# Side-chain changes in a minibinder for ribonuclease VapC

The target was ribonuclease VapC from Phyllobacteriaceae.

Target sequence: MTAYLFDTSVLSATAPGKPPLPPNAAAWLLQQTGNLFVPAFALHELRRGIAKLDRSGATAKALTLMAWLQGITTDYSAEILPIDAAVALEAGLMEDAATAAGSHPGLADILIAATAKANSLTLLTGNLRHFQPLGVPCLNPLTL

Starting binder sequence: MTAEELAERFRRRQKLDFEVLEARRFVSAGGEPRLAVLARDGDSLRIYTFKILSEDKARRIAL

Computed backbone of the complex, before any changes:
């Protein structure tokens, strides 16, 4: 059974106020329950986005999303994968390889891809092109 | 009790207004029993996930 890691794009597609998942995506994700993981850096990205919404005056939306994010950290603590030494070492190697190949991926994408690789996970992303230069298995469940 | 029967039981007890299409029991990475429900909610499909506390009690969670 393959195990999967959400990137921020797919995780945020499940947030309150987002459109319903496409039927094929919903059916596929149901079959993966128990094998879905969250990178710690996705929490960083989500928290930053929520803070920006609040600062920009979208305070009710920010409050709803913060409750959702807090629920993830509380209820899915065992599925949240840290940026530990193994992930950090993999990230350093990935960044150098991308530079040598003429790519300049952002640190966020590098850390998320390194989390997937260090834990032998396939990355779920709506941004396949962002992760192609990083050489991790990935797929977009939203287009299934 | 099937996962779908359990899902319908939790739906009724929590007064949720969706149609259960499919459900799966699973165990979290931390060893906690959970139930994922594929539901029709109007014209849309959604996944509802629960912590299973007992045959009669659940708490709805994100994802």
């Amino acid at each position: 059974m393959t195990a999967y890691l959400f990137d921020t794009s797919v995780l945020s597609a499940t947030a309150p106020g987002k459109p319903p998942l496409p039927p094929n995506a919903a059916a596929w994700l149901l079959q993966q329950t128990g094998n879905l993981f969250v990178p710690a850096f996705a929490l960083h990205e989500l928290r930053r986005g929520i803070a920006k919404l609040d600062r920009s005056g979208a305070t009710a939306k920010a409050l709803t999303l913060m409750a959702w994010l807090q629920g993830i950290t509380t209820d899915y603590s065992a599925e949240i994968l840290p940026i530990d030494a193994a992930v950090a070492l993999e990230a350093g190697l990935m960044e150098d390889a991308a530079t040598a190949a003429g790519s300049h991926p952002g640190l966020a994408d590098i850390l998320i891809a390194a989390t997937a690789k260090a834990n032998s996970l396939t990355l779920l992303t709506g941004n396949l092109r962002h992760f192609q230069p990083l050489g991790v298995p990935c797929l977009n469940p939203l287009t299934l | 009790m099937t996962a779908e029967e359990l899902a319908e039981r939790f739906r009724r007890r929590q007064k949720l207004d969706f149609e259960v299409l499919e459900a799966r029991r699973f165990v979290s990475a931390g060893g906690e029993p959970r139930l994922a429900v594929l539901a029709r909610d109007g014209d849309s499909l959604r996944i509802y996930t629960f912590k299973i506390l007992s045959e009669d009690k659940a708490r709805r969670i994100a994802l």

All structures and binding outcomes here came from computation, and none was measured.

## The C-terminal loop and the middle strands

Binding was modelled for I61Y, which hurt it severely relative to the starting design, the first template. In the binder's C-terminal loop, tyrosine lay against target D75 and Y76 as isoleucine had. However, binder K51 lost its salt bridge to D75, and the backbone hydrogen bond of binder A62 moved from Y76 to D75. The larger ring may have displaced its neighbours.

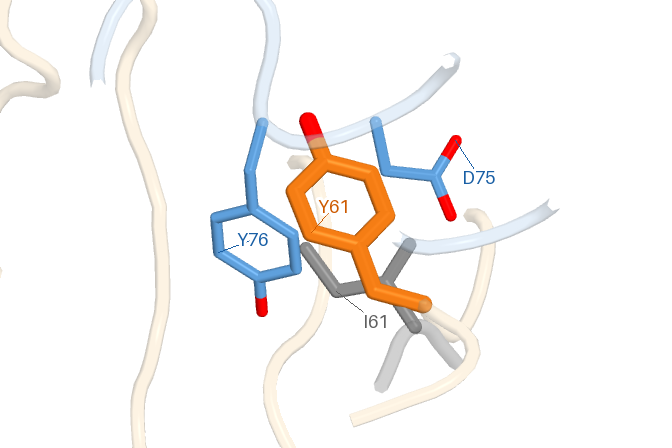
I61Y beside target D75 and Y76, with the old side chain gray, the new one orange and the target's residues blue. Only one of the repeated predictions is pictured each time, with dashes for its possible hydrogen bonds; the description keeps to bonds found in a majority of the models.

The binder with L38F was expected to bind less avidly than the template. Leucine, on the second strand, rested on target A26 and L30, and phenylalanine reached A27 as well. Despite the wider contact, a rigid ring perhaps fitted this helical surface less well.

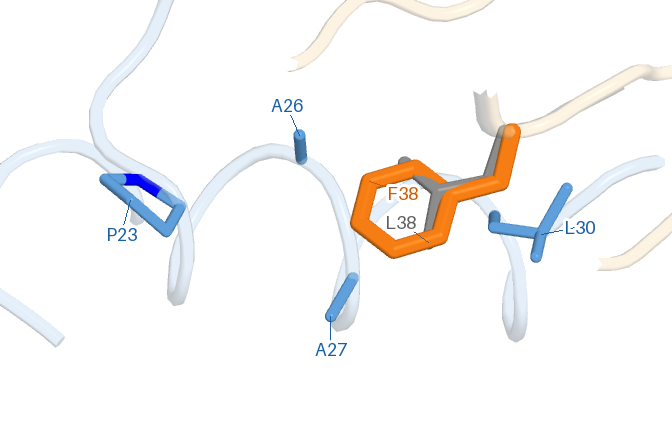
L38F with target P23, A26, A27 and L30.

The variant combining L45F and I61R engaged the target far less strongly in the prediction. Binder L45, on the third strand, had covered target P23, and I61 had covered D75 and Y76. No reliable bound arrangement emerged, so neither new side chain could be examined or blamed individually.

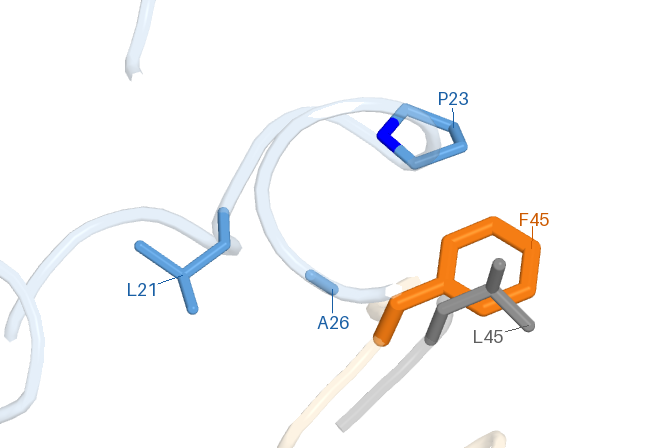
L45F with target L21, P23 and A26.

Carrying R46Q and L63M, the binder was predicted to bind more strongly, and it became the new template. Position 46, on the third strand, only grazed target P20 with either side chain. At the C-terminus, leucine had contacted target L11, T14, I72 and Y76, whereas methionine lay against T14 and L29 and hydrogen-bonded to Y76 through its backbone. Binder L38 also gained contact with target A27. A flexible, unbranched side chain may have suited this largely nonpolar site, although this variant alone could not separate the changes.

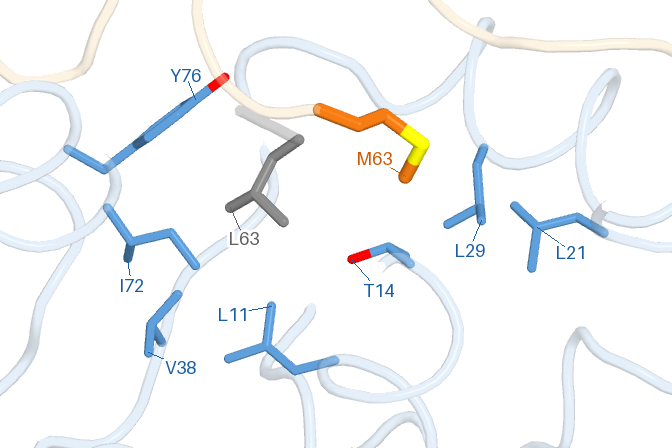
L63M among target L11, T14, L21, L29, V38, I72 and Y76.

K51R together with M63L greatly weakened predicted binding. On the third strand, arginine preserved the salt bridge to target D75 but not lysine's packing against it. Leucine returned to target L11, I72 and Y76, leaving T14 and L29, while binder L38 lost touch with target A27 and L30. Either change could have contributed.

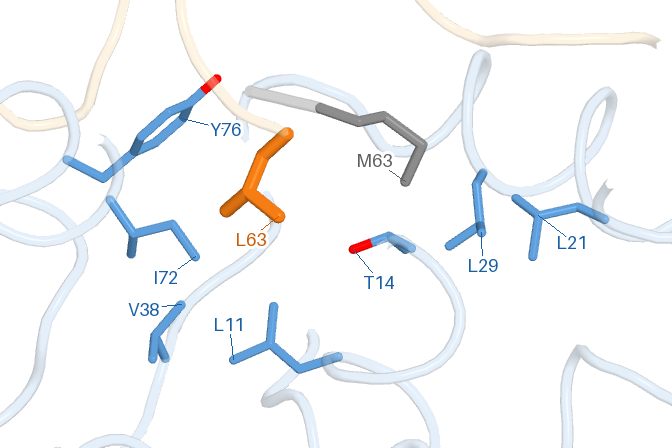
M63L among target L11, T14, L21, L29, V38, I72 and Y76.

## The edge near target E79

Binding was computed for S28T, which impaired it sharply. Serine and threonine alike, on the first strand, scarcely reached target E79. Elsewhere, packing was lost between binder A29 and target E79, binder L38 and target L30, and binder K51 and target D75, although the C-terminal loop gained contacts. The added methyl group may have shifted how the binder sat.

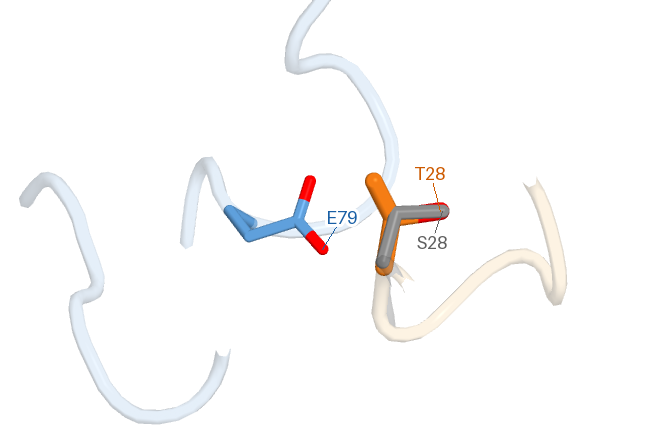
S28T near target E79.

With A29S, the binder was expected to bind far less avidly than the template. This loop residue still nestled against target A78 and E79 and kept its backbone hydrogen bond to E79, so the contacts did not explain the loss. One possibility was the cost of partly burying a hydroxyl group.

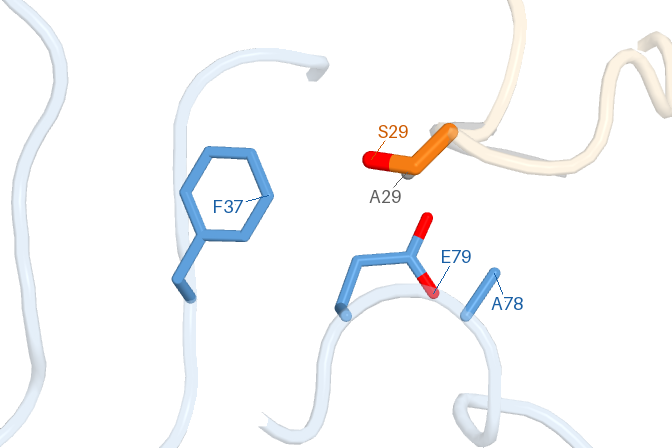
A29S with target F37, A78 and E79.

## The strand surface and the terminal side chain

The Q46V variant engaged the target less strongly in the model. Glutamine had brushed target P20, whereas valine made no lasting contact. Binder L38 lost target A27 and L30, and binder M63 moved from target T14 toward F6, L11 and Y76. The effect therefore seemed indirect.

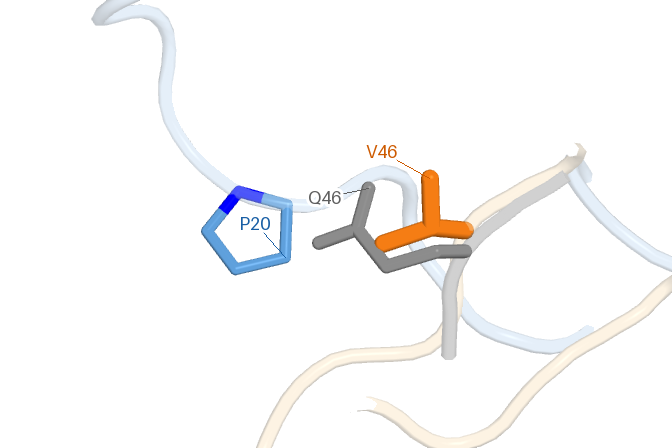
Q46V near target P20.

Carrying A36L, the binder was predicted to be much weaker. Alanine on the second strand had sat against target T33, and with leucine the complex could not be modelled with confidence. The gap was probably too narrow for a larger side chain.

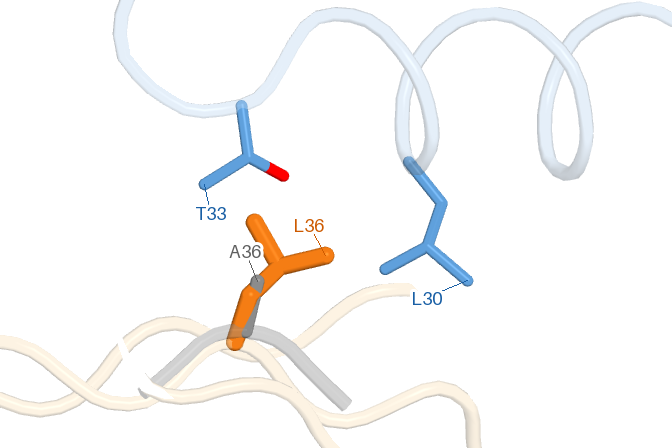
A36L with target L30 and T33.

M63T reduced predicted binding greatly. Threonine gave up methionine's packing on target T14 and L29 and the backbone hydrogen bond to Y76, which it now only skimmed. Binder L38 also lost target A27 and L30. A short, polar side chain apparently could not fill the site.

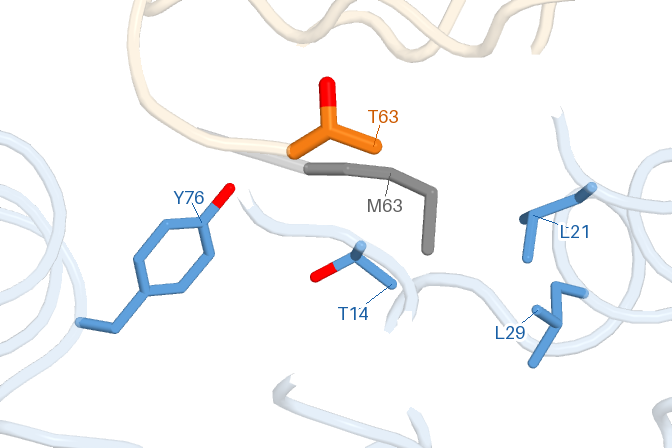
M63T with target T14, L21, L29 and Y76.

Binding was modelled for M63L alone, which hurt it. Leucine kept target T14 but lost L29 and the backbone bond to Y76, and binder L38 lost target A27. This isolated an advantage of methionine over leucine, plausibly its reach and flexibility. The larger loss when K51R accompanied M63L suggested that arginine at 51 had carried its own cost.

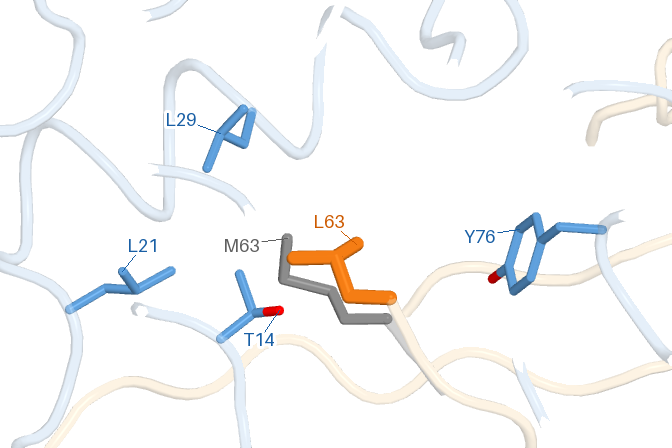
M63L with target T14, L21, L29 and Y76.

## The contacts around target L30 and D75

The binder with E22S and K51E was expected to bind far less avidly. On the first strand, glutamate had packed on target L30 and hydrogen-bonded to Q31, but serine hardly reached L30. At position 51, the salt bridge to target D75 vanished, and a negative charge now stood where a positive one had been. Packing by binder L38 and M63 suffered too. Repulsion was a plausible cause, but its share could not be separated from that of E22S.

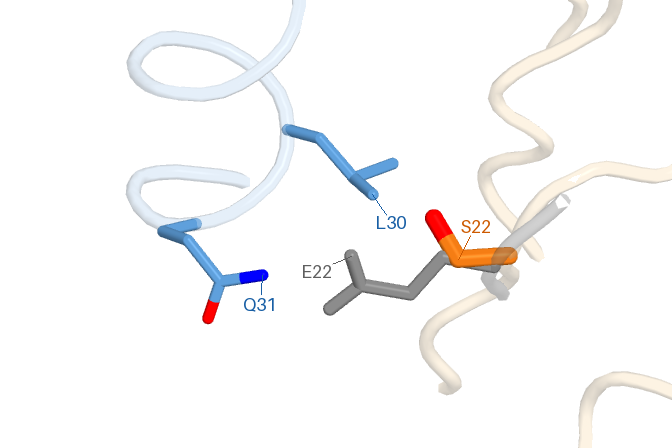
E22S with target L30 and Q31.

The R59L variant was computed to engage the target less strongly than the template. Arginine, on the fourth strand, had formed a salt bridge with target D75, while leucine found no stable partner, and binder L38 lost target A27 and L30. As the only change, it supported the value of a positive charge beside D75.

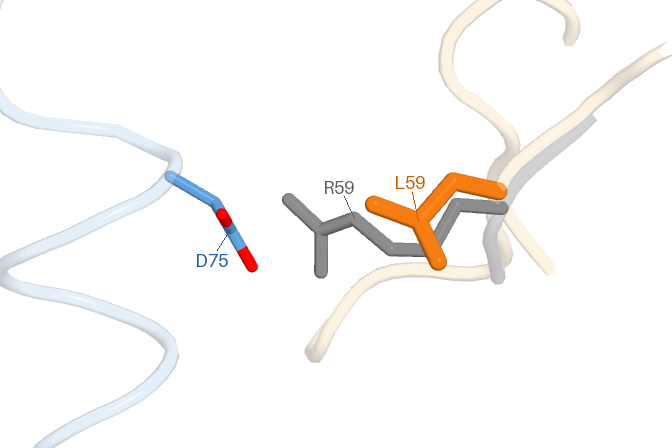
R59L near target D75.

Carrying A36F, the binder was again predicted to be much weaker than the template. Phenylalanine extended alanine's contact with target T33 to L29 and L30, but binder R24 lost its hydrogen bond to T33 and binder I47 lost target L30. Together with A36L, this suggested that bulk here crowded out existing interactions.

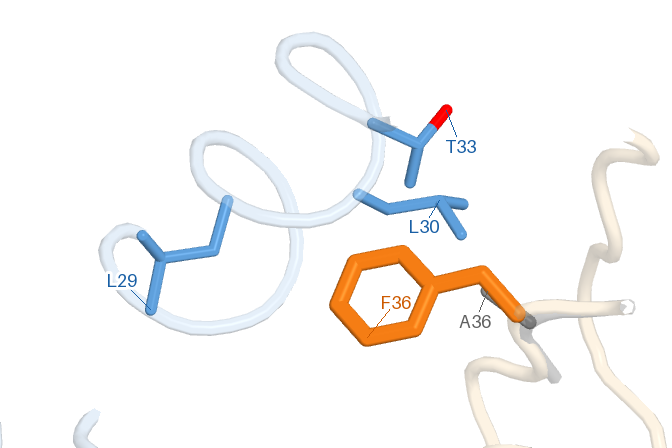
A36F with target L29, L30 and T33.

## The nonpolar patches and the second strand

M63K weakened predicted binding severely. Lysine made only glancing contact with target T14 and W68, without methionine's packing on T14 and L29 or the backbone bond to Y76. Although also long and flexible, lysine ends in a charge, which probably kept it out of the nonpolar site.

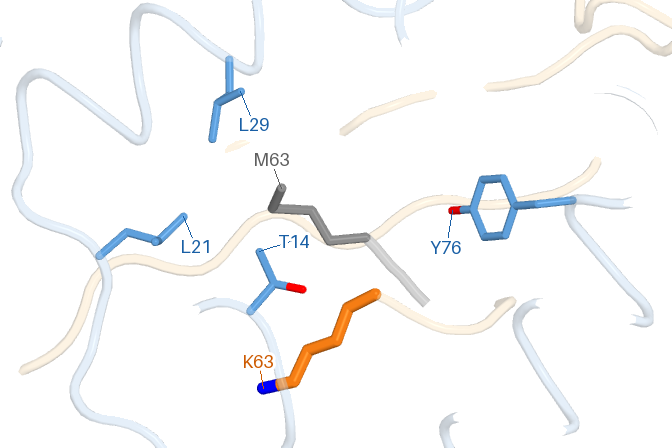
M63K with target T14, L21, L29 and Y76.

Binding was modelled for L45I, which helped it, and this variant became the template. Isoleucine rested on target P23 just as leucine had, and binder I47 lost target L30, so the contacts offered no explanation. Side chains branched at the β-carbon tend to favor strands, and isoleucine may have steadied this one.

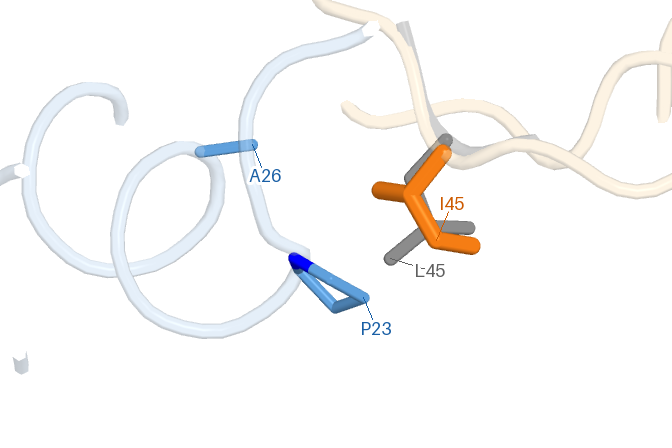
L45I with target P23 and A26.

The binder with R34E was expected to bind far less avidly than this template. Arginine, on the second strand, had hydrogen-bonded to the backbone of target D75, whereas glutamate held no lasting contact. The salt bridge from binder K51 to D75 and the backbone bond from binder A62 to target Y76 also disappeared. Glutamate could not donate arginine's hydrogen bond and was probably repelled by target D75 and E79.

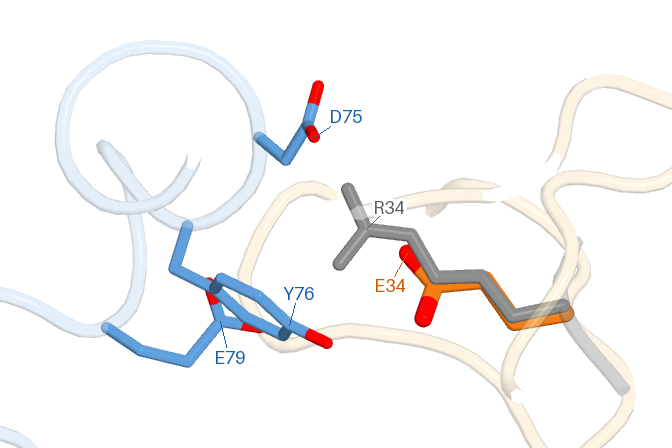
R34E with target D75, Y76 and E79.

The variant with Q46R and I61Y engaged the target far less strongly in the prediction. Arginine pressed on target P20, which glutamine had only grazed, and tyrosine still covered target D75 and Y76. As with I61Y alone, binder K51 lost its salt bridge and the backbone bond of binder A62 switched from Y76 to D75. The repeated pattern implicated tyrosine, although arginine's effect remained unresolved.

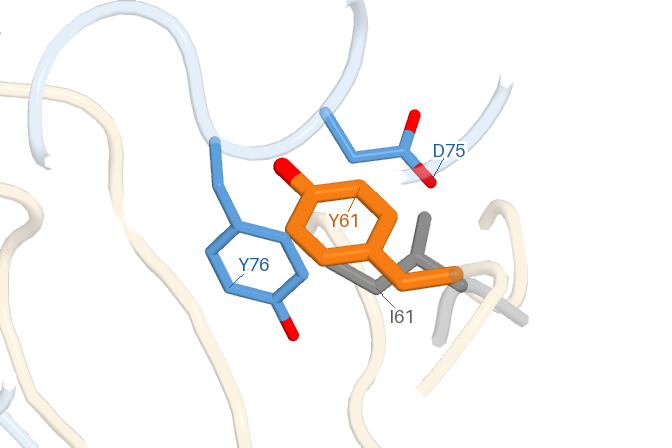
I61Y with target D75 and Y76.

Carrying V37W, the binder was predicted to be much weaker. Neither valine nor tryptophan at this second-strand position did more than brush target L30. Yet binder A36 lost target T33, and binder M63 slid from target T14 toward F6, L11 and Y76. The large ring may have distorted the binder itself.

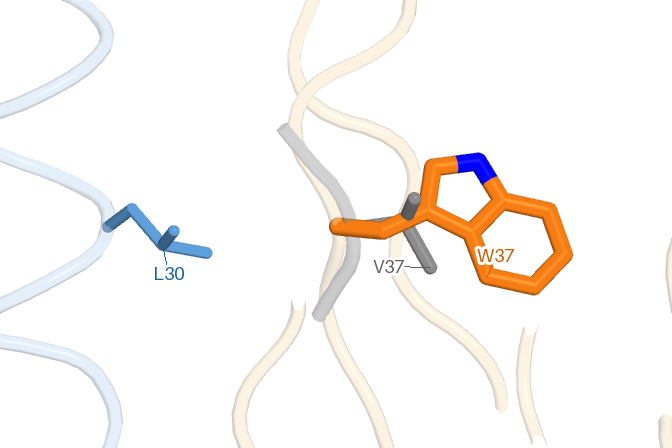
V37W near target L30.

## The interface as a whole

The best design carried L45I, R46Q and L63M. It was predicted to bind far better than the starting design, with a confidently modelled interface.

Final binder sequence: MTAEELAERFRRRQKLDFEVLEARRFVSAGGEPRLAVLARDGDSIQIYTFKILSEDKARRIAM

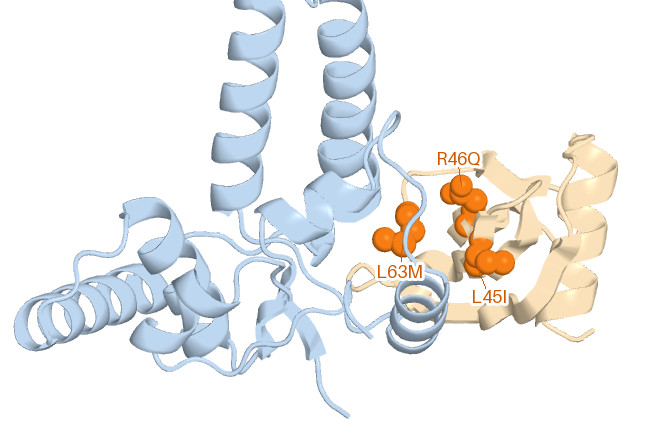
The final complex, with the target pale blue, the binder pale orange and the side chains that differ from the start as orange spheres.

The predictions favored closely fitted nonpolar side chains along the target surface from P23 to T33: isoleucine at binder position 45, leucine at 38 and a small alanine at 36. Binder E22, R24, F26 and I47 also contacted this region, although none was varied alone. At position 63, methionine against target T14 was preferred to leucine and strongly preferred to threonine or lysine.

Around target D75, Y76 and E79, the predictions favored positive side chains, namely binder R34, K51 and R59, together with isoleucine at 61 and alanine at 29. Near the margins, they preferred serine to threonine at 28 and glutamine to valine at 46. They argued against acidic residues facing the target's acidic patch and against aromatic bulk at binder positions 36, 37, 38 and 61, even where a ring reached more of the target.